Fitting a small helical binder to a RelE/ParE family toxin

The site on this type II toxin-antitoxin system RelE/ParE family toxin, from Planctomycetota, posed a problem of mixed chemistry. Along its helices and a short strand, nonpolar side chains lay among acidic and basic ones. A binder had to cover the greasy patches while leaving nearby charges with either a partner or access to water.

Target sequence: MRFHVRTLSRADRDVHGILSYIAEHSKEGATAWARAYDNALARLEKSADSFPFAIENEYVDFEVREILFKTRRGLVYRALFTIRETTVYVLHVRGPGQNLLDENELRRPK

Starting binder, 73 residues: VTREERLSLLLAEVDAHAALAEARRRSPDDDDPDVRAAKRAVISAYEAYHPSVRGDRGPGFSKDVRELVRELL

The predicted pose of the binder on its target:
């Protein structure tokens, strides 16, 4: 494991909202999503620096990358993160159809 | 926390969300005892997941938990 992954408060609230929404309609769907998200975090633990810069990087003064993940039948989600030394900070988790984040929505980790 | 523990806590949160959704289908009243109990289970599952994944309970963590409590209660 090359990185320690920390999910920040906004990312955890994003995940809570996504799980709440999906579980309202399908517990199986929410379970599959949680496993896909966990796998995405594990991929960041191994090789976060191999993932591309997010387009939001053009709007902010710090490095922002993205990882895409989905379930087999699900829609694609994005997790936005930044790397500081050997720590990955997960900043946001966004669903399909959500607008790109701007400078006011992305903040440098504390 | 291990990857297995992190996933287990996230899946517990899923179970809590599903239970709340089911309780709300039986009763639209947020003051219903079953709905209130399910809301508390969601908060508890979220609290357990959040500290374990972050590994550090900085000042921002307590604020996020308070915000979630406000949204649910």
């Amino acid at each position: 494991m090359r990185f320690h992954v920390r999910t920040l408060s906004r990312a955890d609230r994003d995940v809570h909202g996504i799980l709440s929404y999906i579980a309202e309609h399908s517990k199986e769907g929410a379970t599959a999503w949680a496993r896909a998200y966990d796998n995405a975090l594990a991929r960041l633990e191994k090789s976060a620096d191999s993932f591309p810069f997010a387009i939001e990087n053009e709007y902010v003064d710090f490095e922002v990358r993205e990882i895409l993940f989905k379930t087999r039948r699900g829609l694609v989600y994005r997790a936005l993160f930044t790397i500081r030394e050997t720590t990955v900070y997960v900043l946001h988790v966004r669903g399909p159809g959500q607008n790109l984040l701007d400078e006011n929505e992305l903040r440098r980790p504390k | 926390v291990t990857r297995e523990e992190r996933l287990s806590l996230l899946l517990a949160e899923v179970d809590a969300h599903a239970a709340l959704a089911e309780a709300r289908r039986r009763s639209p009243d947020d003051d219903d005892p079953d709905v209130r109990a399910a809301k508390r289970a969601v908060i508890s599952a979220y609290e357990a997941y959040h500290p374990s994944v972050r590994g550090d309970r900085g000042p921002g963590f307590s604020k996020d938990v308070r915000e979630l409590v406000r949204e649910l209660l």

All structures and binding effects described here were computed, and none was measured. Each design was made from the best one so far, the incumbent, and compared with it.

The binder's first helix began with Leu10 and Val14 against the target's Leu19, flanked by salt bridges from binder Arg6 to target Asp38 and Glu45 and from binder Asp15 to target Lys27. Its second helix lay by the target's Thr7, Asp12 and His16.

R3H with Y46F was predicted to strengthen binding. In the first helix, Arg3 had formed a salt bridge with the target's Asp38, whereas His3 touched the target's Met1 and hydrogen-bonded to its Glu45. In the second, Phe46 lay against target Asp12 and His16 just as tyrosine had, suggesting that the hydroxyl was dispensable. Neither edit could be credited alone, and both entered the incumbent.

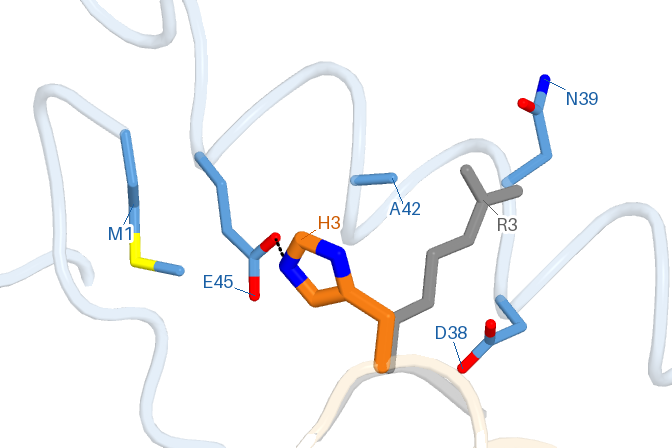
R3H near target Met1, Asp38 and Glu45, with the old side chain gray, the new one orange and target residues blue. Dashes in these pictures mark polar contacts in a single prediction; the text follows the consensus of the predictions, so the two can differ.

With E13D and D15E, the binder was predicted to bind far less tightly. These first-helix edits kept their charges and changed only their reach. Asp13 still met the target's Leu19, and Glu15 still paired with its Lys27, but the binder moved and its Arg25 lost a hydrogen bond to the backbone of target Glu24. Side-chain length may have mattered as well as charge.

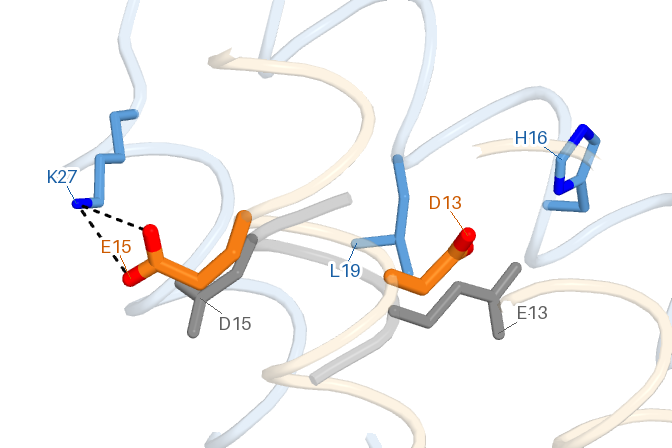
E13D and D15E with target His16, Leu19 and Lys27.

A18G and E71L in the binder greatly weakened predicted binding. Ala18 had rested against the target's Lys27, while glycine only grazed its Ala23. In the third helix, Glu71 gave up a salt bridge to target Arg13 for a leucine that merely brushed target Val60, Asp61 and Phe62. The lost charge pair and glycine's tendency to loosen helices were both plausible causes.

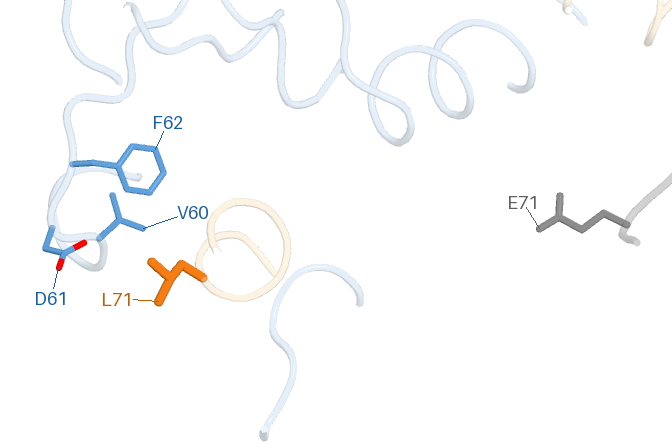
E71L near target Val60, Asp61 and Phe62, with the old binder overlaid on the new pose.

The R54N and L68V variant was expected to be about as able to bind as the incumbent. Second-helix Arg54 had made a backbone hydrogen bond to the target's Arg6; asparagine lay against that residue and bonded to the backbone of target Thr7. Third-helix Val68 lost leucine's glancing touch on target Arg13. The binder shifted, but the exchange seemed even, and neither edit was kept.

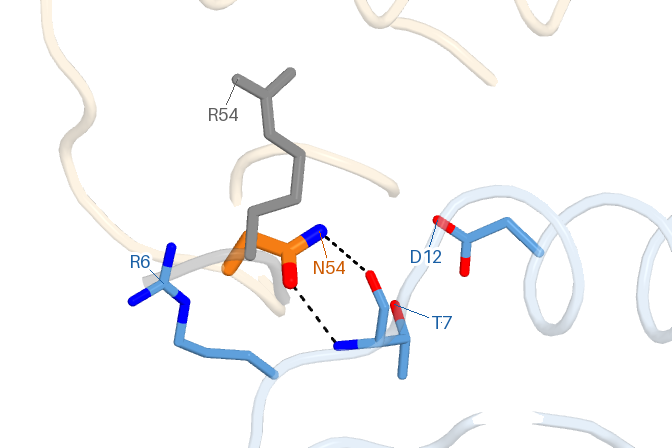
R54N with target Arg6, Thr7 and Asp12.

Next came Y49F and R54Y, both in the second helix. Predicted binding was sharply diminished. Tyr49 had only skimmed the target's Asp12, Tyr37 and Leu41, and phenylalanine skimmed Asp12 alone. Tyr54 lost the backbone bond to target Arg6 and found no replacement. A bulky ring may have fitted the strand less well than arginine or asparagine, though the edit at 49 could also have contributed.

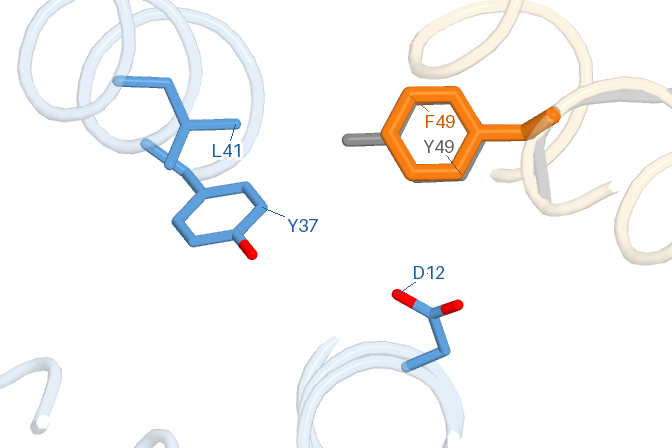
Y49F with target Asp12, Tyr37 and Leu41.

D15G and A21G, placed in the incumbent, appeared strongly unfavorable to predicted binding. The salt bridge from Asp15 to the target's Lys27 vanished, as did Ala21's contact with its Glu24, and the binder moved. Besides removing these contacts, the glycines probably made the first helix less stable.

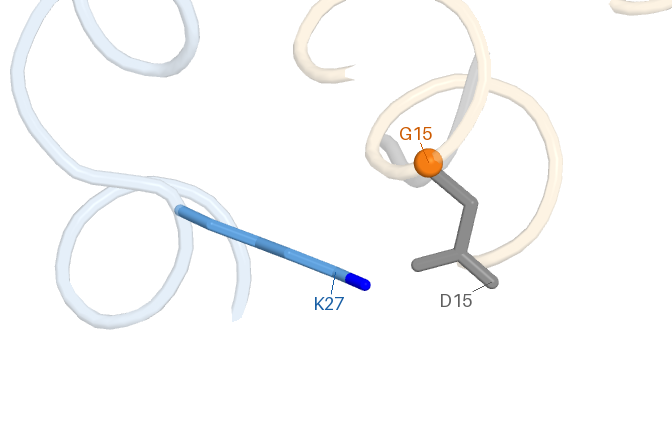
D15G beside target Lys27.

D15V with R25Q was predicted to weaken binding greatly. Valine could not pair with the target's Lys27, and Gln25, farther along the first helix, dropped arginine's hydrogen bond to the backbone of target Glu24. The binder again shifted. Glutamate, glycine and valine at 15 had all appeared in much poorer designs, hinting at a preference for aspartate, although each came with another edit.

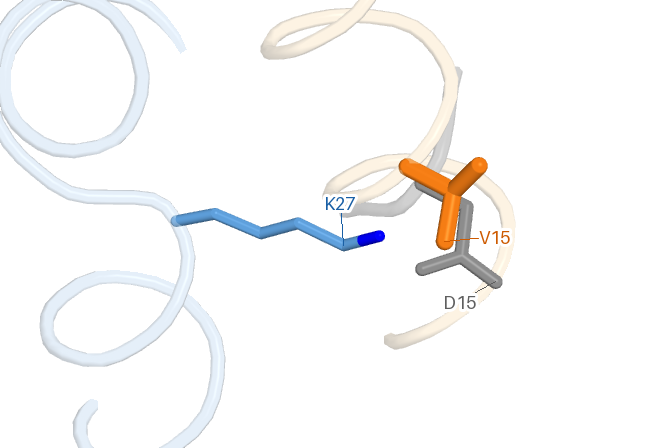
D15V beside target Lys27.

With H17Q and R54N, the binder was expected to bind about as tightly as before. His17, in the first helix, had lain across the target's His16, Leu19 and Ser20. Glutamine gave up Leu19 but hydrogen-bonded to His16, and Asn54 again bonded to the backbone of target Thr7. New polar contacts may have offset the lost ones. The incumbent stayed.

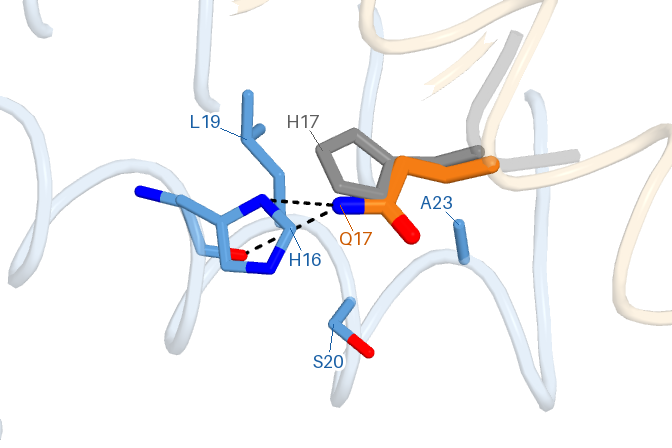
H17Q with target His16, Leu19, Ser20 and Ala23.

H50Y and G60P in the binder weakened predicted binding. Second-helix His50 had both touched and hydrogen-bonded to the target's Asp12. Tyrosine kept the touch without the bond, perhaps because its hydroxyl reached too far, and the binder shifted. Third-helix position 60 had no lasting target contact in either form, so any effect of proline was probably on the binder's own shape.

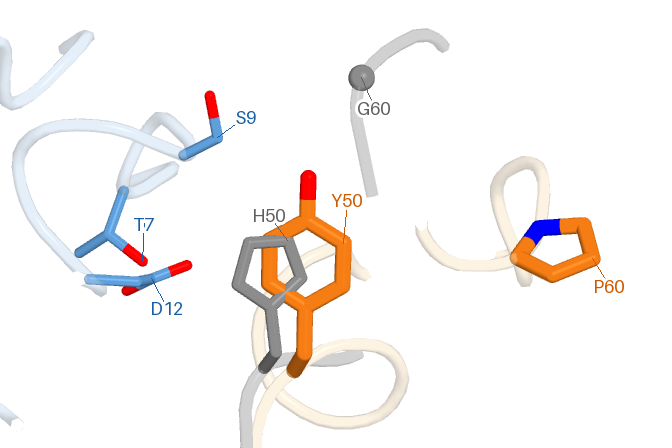
H50Y and G60P with target Thr7, Ser9 and Asp12.

The V53I and D64A variant was predicted to be better able to bind. Second-helix Val53 had touched the target's Thr7 and shared a backbone hydrogen bond with it. Isoleucine lacked that bond but spanned target Val5, Thr7 and Leu41, its extra carbon apparently filling a largely nonpolar patch. Third-helix Ala64 settled against target Arg13, where aspartate had made no lasting contact.

The binder also repositioned: its His50 reached target Val15, and its Arg54 gained a salt bridge to target Asp12 and a bond to the backbone of target Thr7. Both edits were carried forward in the new incumbent, their separate shares unknown.

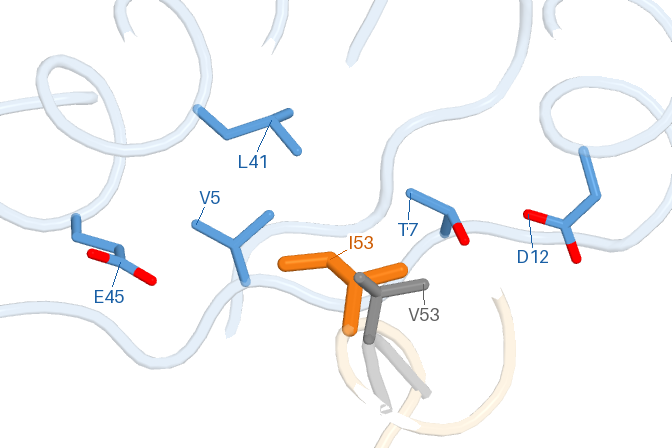
V53I with target Val5, Thr7 and Leu41.

The following design carried H17Y and K63E. Predicted binding fell steeply. Tyr17 kept histidine's contacts with the target's His16, Leu19 and Ser20 and added a hydrogen bond to His16, while third-helix position 63 stayed clear of the target. These local contacts did not explain the result. Elsewhere, however, binder Glu13, His50 and Ile53 lost touch with target Leu19, Val15 and Leu41, respectively.

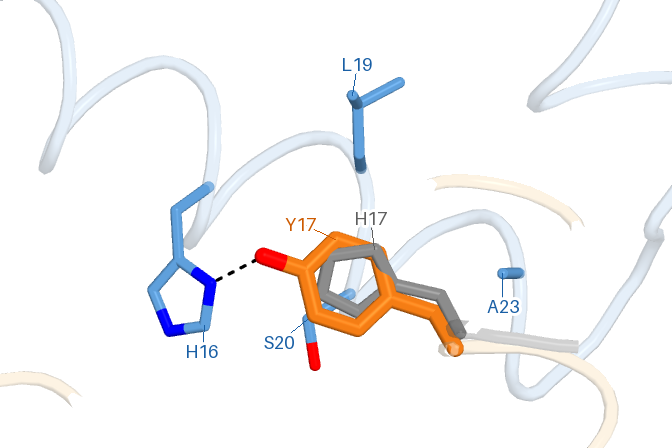
H17Y with target His16, Leu19, Ser20 and Ala23.

R54N and S62G, placed in the incumbent, seemed largely inconsequential for predicted binding. Asn54 surrendered arginine's salt bridge to the target's Asp12, but kept the backbone bonds to its Arg6 and Thr7 and added another bond to Thr7. Third-helix position 62 had no lasting target contact either way. Holding the strand seemed to matter more than carrying a charge at 54. Neither edit was retained.

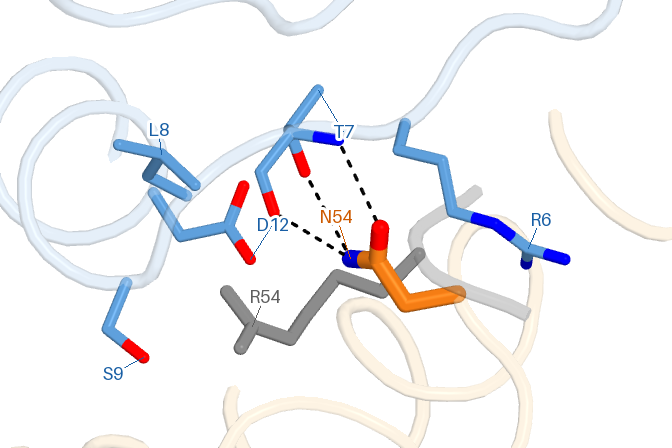
R54N with target Arg6, Thr7 and Asp12.

H50R with L68Q was predicted to weaken binding greatly. Arginine might have seemed a natural partner for the target's Asp12, yet Arg50 lost histidine's contacts with both that residue and target Val15. Gln68 left target His16, where leucine had rested, and only brushed target Leu8 as the binder moved. As with tyrosine, the replacement at 50 may have been too long.

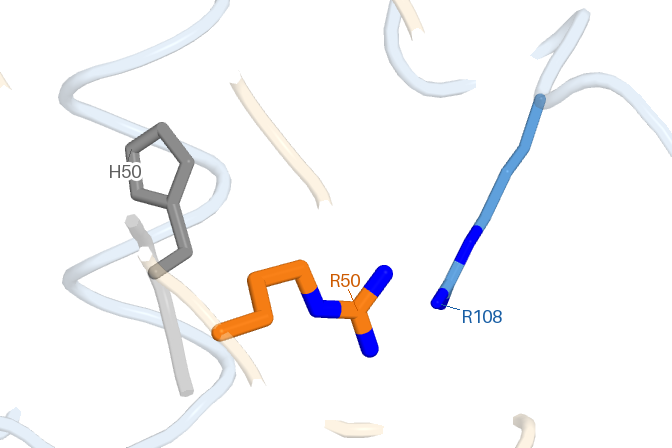
H50R with target Arg108, the old binder overlaid on the new pose.

With E13D and I53Q, the binder was expected to bind far less tightly. Asp13 stayed on the target's Leu19 and gained a hydrogen bond to its His16, but Gln53 lost isoleucine's whole footing on target Val5, Thr7 and Leu41, and the binder shifted. A polar amide probably suited that patch poorly, although Asp13 had also appeared in an earlier poor design.

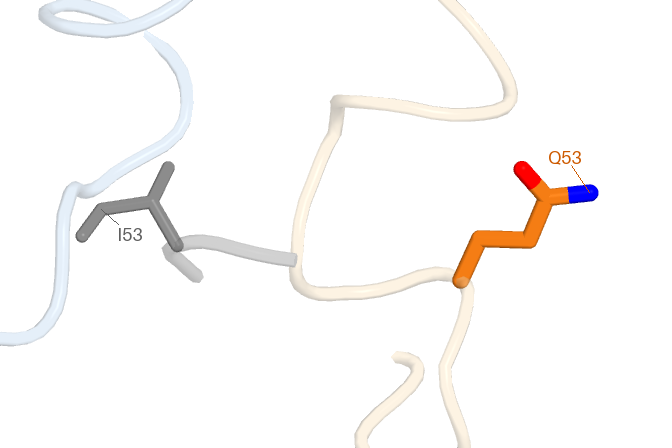
I53Q with the old binder overlaid on the new pose and no target residue near enough to draw.

F46M and D56N in the binder weakened predicted binding. Methionine kept contact with the target's His16 but not its Asp12, both of which phenylalanine and tyrosine had covered. In the loop after the second helix, Asn56 lost aspartate's faint contact with target Arg6. A flat ring may have filled position 46 better than a flexible chain, though the lost charge at 56 could have mattered too.

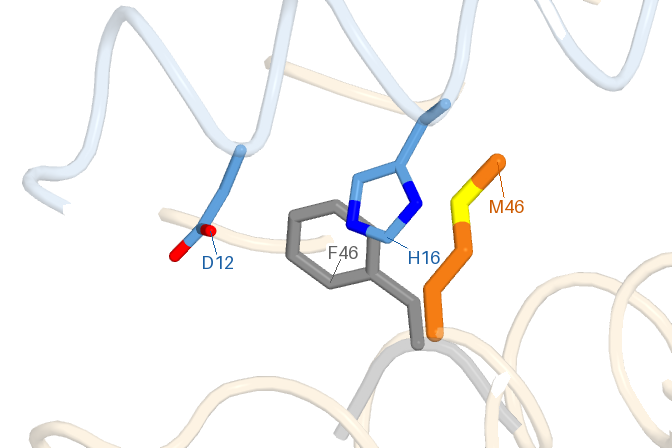
F46M with target Asp12 and His16.

The H17Y and F61P variant was predicted to be much less able to bind. This time Tyr17 touched the target's Leu19 and Ser20 but not its His16. Phe61 had grazed target Ser9 and Asp12, whereas proline grazed target Arg6, and the binder moved. Proline could have distorted the third helix, and tyrosine's recurrence in a poor design suggested that it was too bulky at 17.

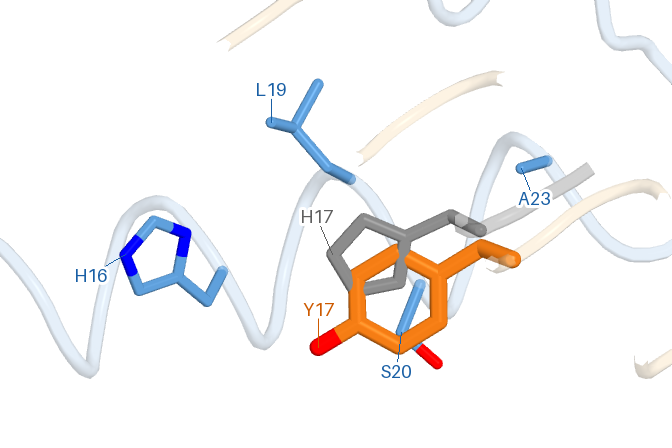
H17Y with target His16, Leu19, Ser20 and Ala23.

Another design combined I53K and A64D. Predicted binding was greatly diminished. Lys53 left the target's Val5, Thr7 and Leu41 and only brushed its Ser9, while binder Arg54 lost its bonds to the strand as the binder shifted. The restored Asp64 formed a salt bridge with target Arg13 and a hydrogen bond to target Ser9, but these apparently could not make up for the loss of nonpolar contact at 53.

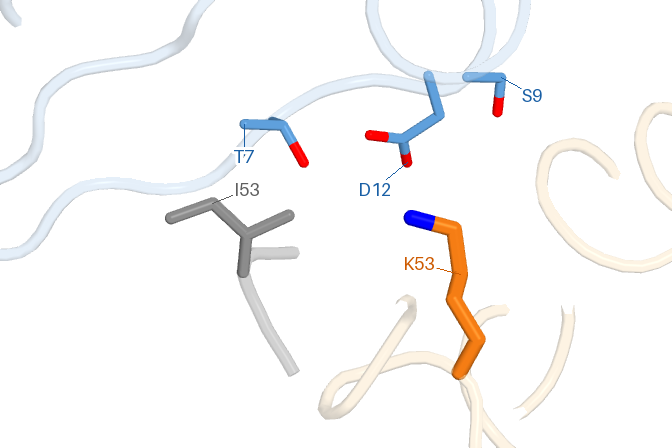
I53K with target Thr7, Ser9 and Asp12, the old binder overlaid on the new pose.

A64K and E67D, placed in the incumbent, appeared strongly unfavorable to predicted binding. Both third-helix positions let go of the target's Arg13, which Ala64 had touched and Glu67 had held in a salt bridge. Lysine may have been repelled by the arginine, and aspartate may have been too short to reach it.

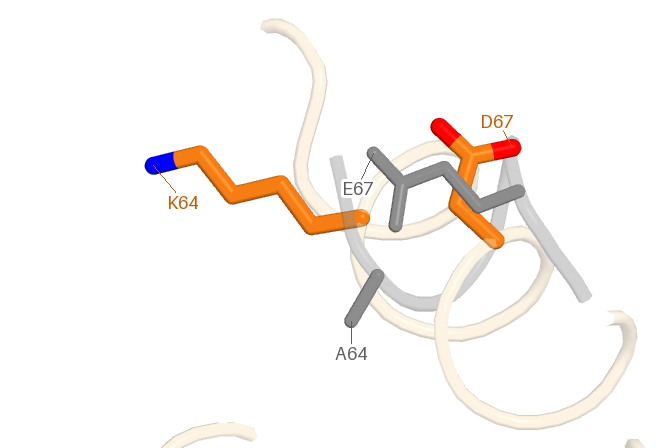
A64K and E67D with the old binder overlaid on the new pose and no target residue near enough to draw.

The best design overall carried R3H, Y46F, V53I and D64A. It was predicted to bind better than the starting binder, and its interface was modelled with confidence.

Final binder: VTHEERLSLLLAEVDAHAALAEARRRSPDDDDPDVRAAKRAVISAFEAYHPSIRGDRGPGFSKAVRELVRELL

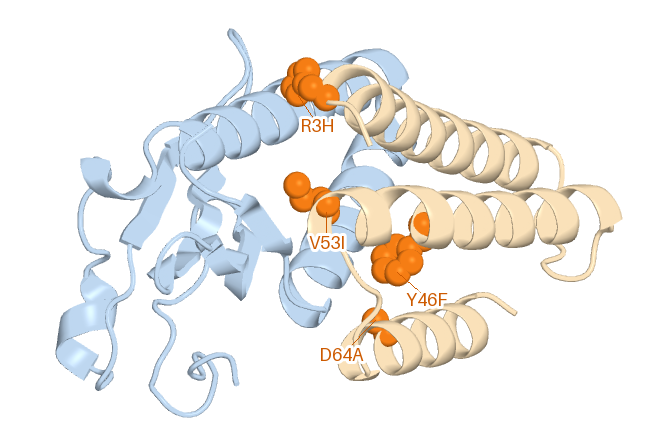
The whole final complex, with the target pale blue, the binder pale orange and side chains that differ from the start as orange spheres.

Because edits came in pairs, the preferences at single positions remained inferences. In the binder's first helix, the predictions favored nonpolar Leu10 and Val14 against target Ala34, Leu19 and Ala30, bordered by polar partners: His3 for target Asp38, Arg6 for Asp38 and Glu45, Asp15 for Lys27 and Arg25 for the backbone of Glu24. They also favored glutamate at 13 and histidine or glutamine at 17.

In the second helix, they favored an aromatic ring at 46, histidine at 50 bonded to target Asp12, a branched nonpolar side chain at 53 over target Val5, Thr7 and Leu41, and arginine or asparagine at 54 along the strand. In the third, they favored a small Ala64 and a long, acidic Glu67 beside target Arg13, with a nonpolar residue at 68.

The predictions disfavored designs with polar or charged side chains at 53, tyrosine at 17 or 54, longer side chains at 50, lysine facing target Arg13, glycine in the first helix or proline in the third. Even swapping aspartate and glutamate accompanied large predicted losses, so this target seemed to want reach and shape matched as carefully as charge.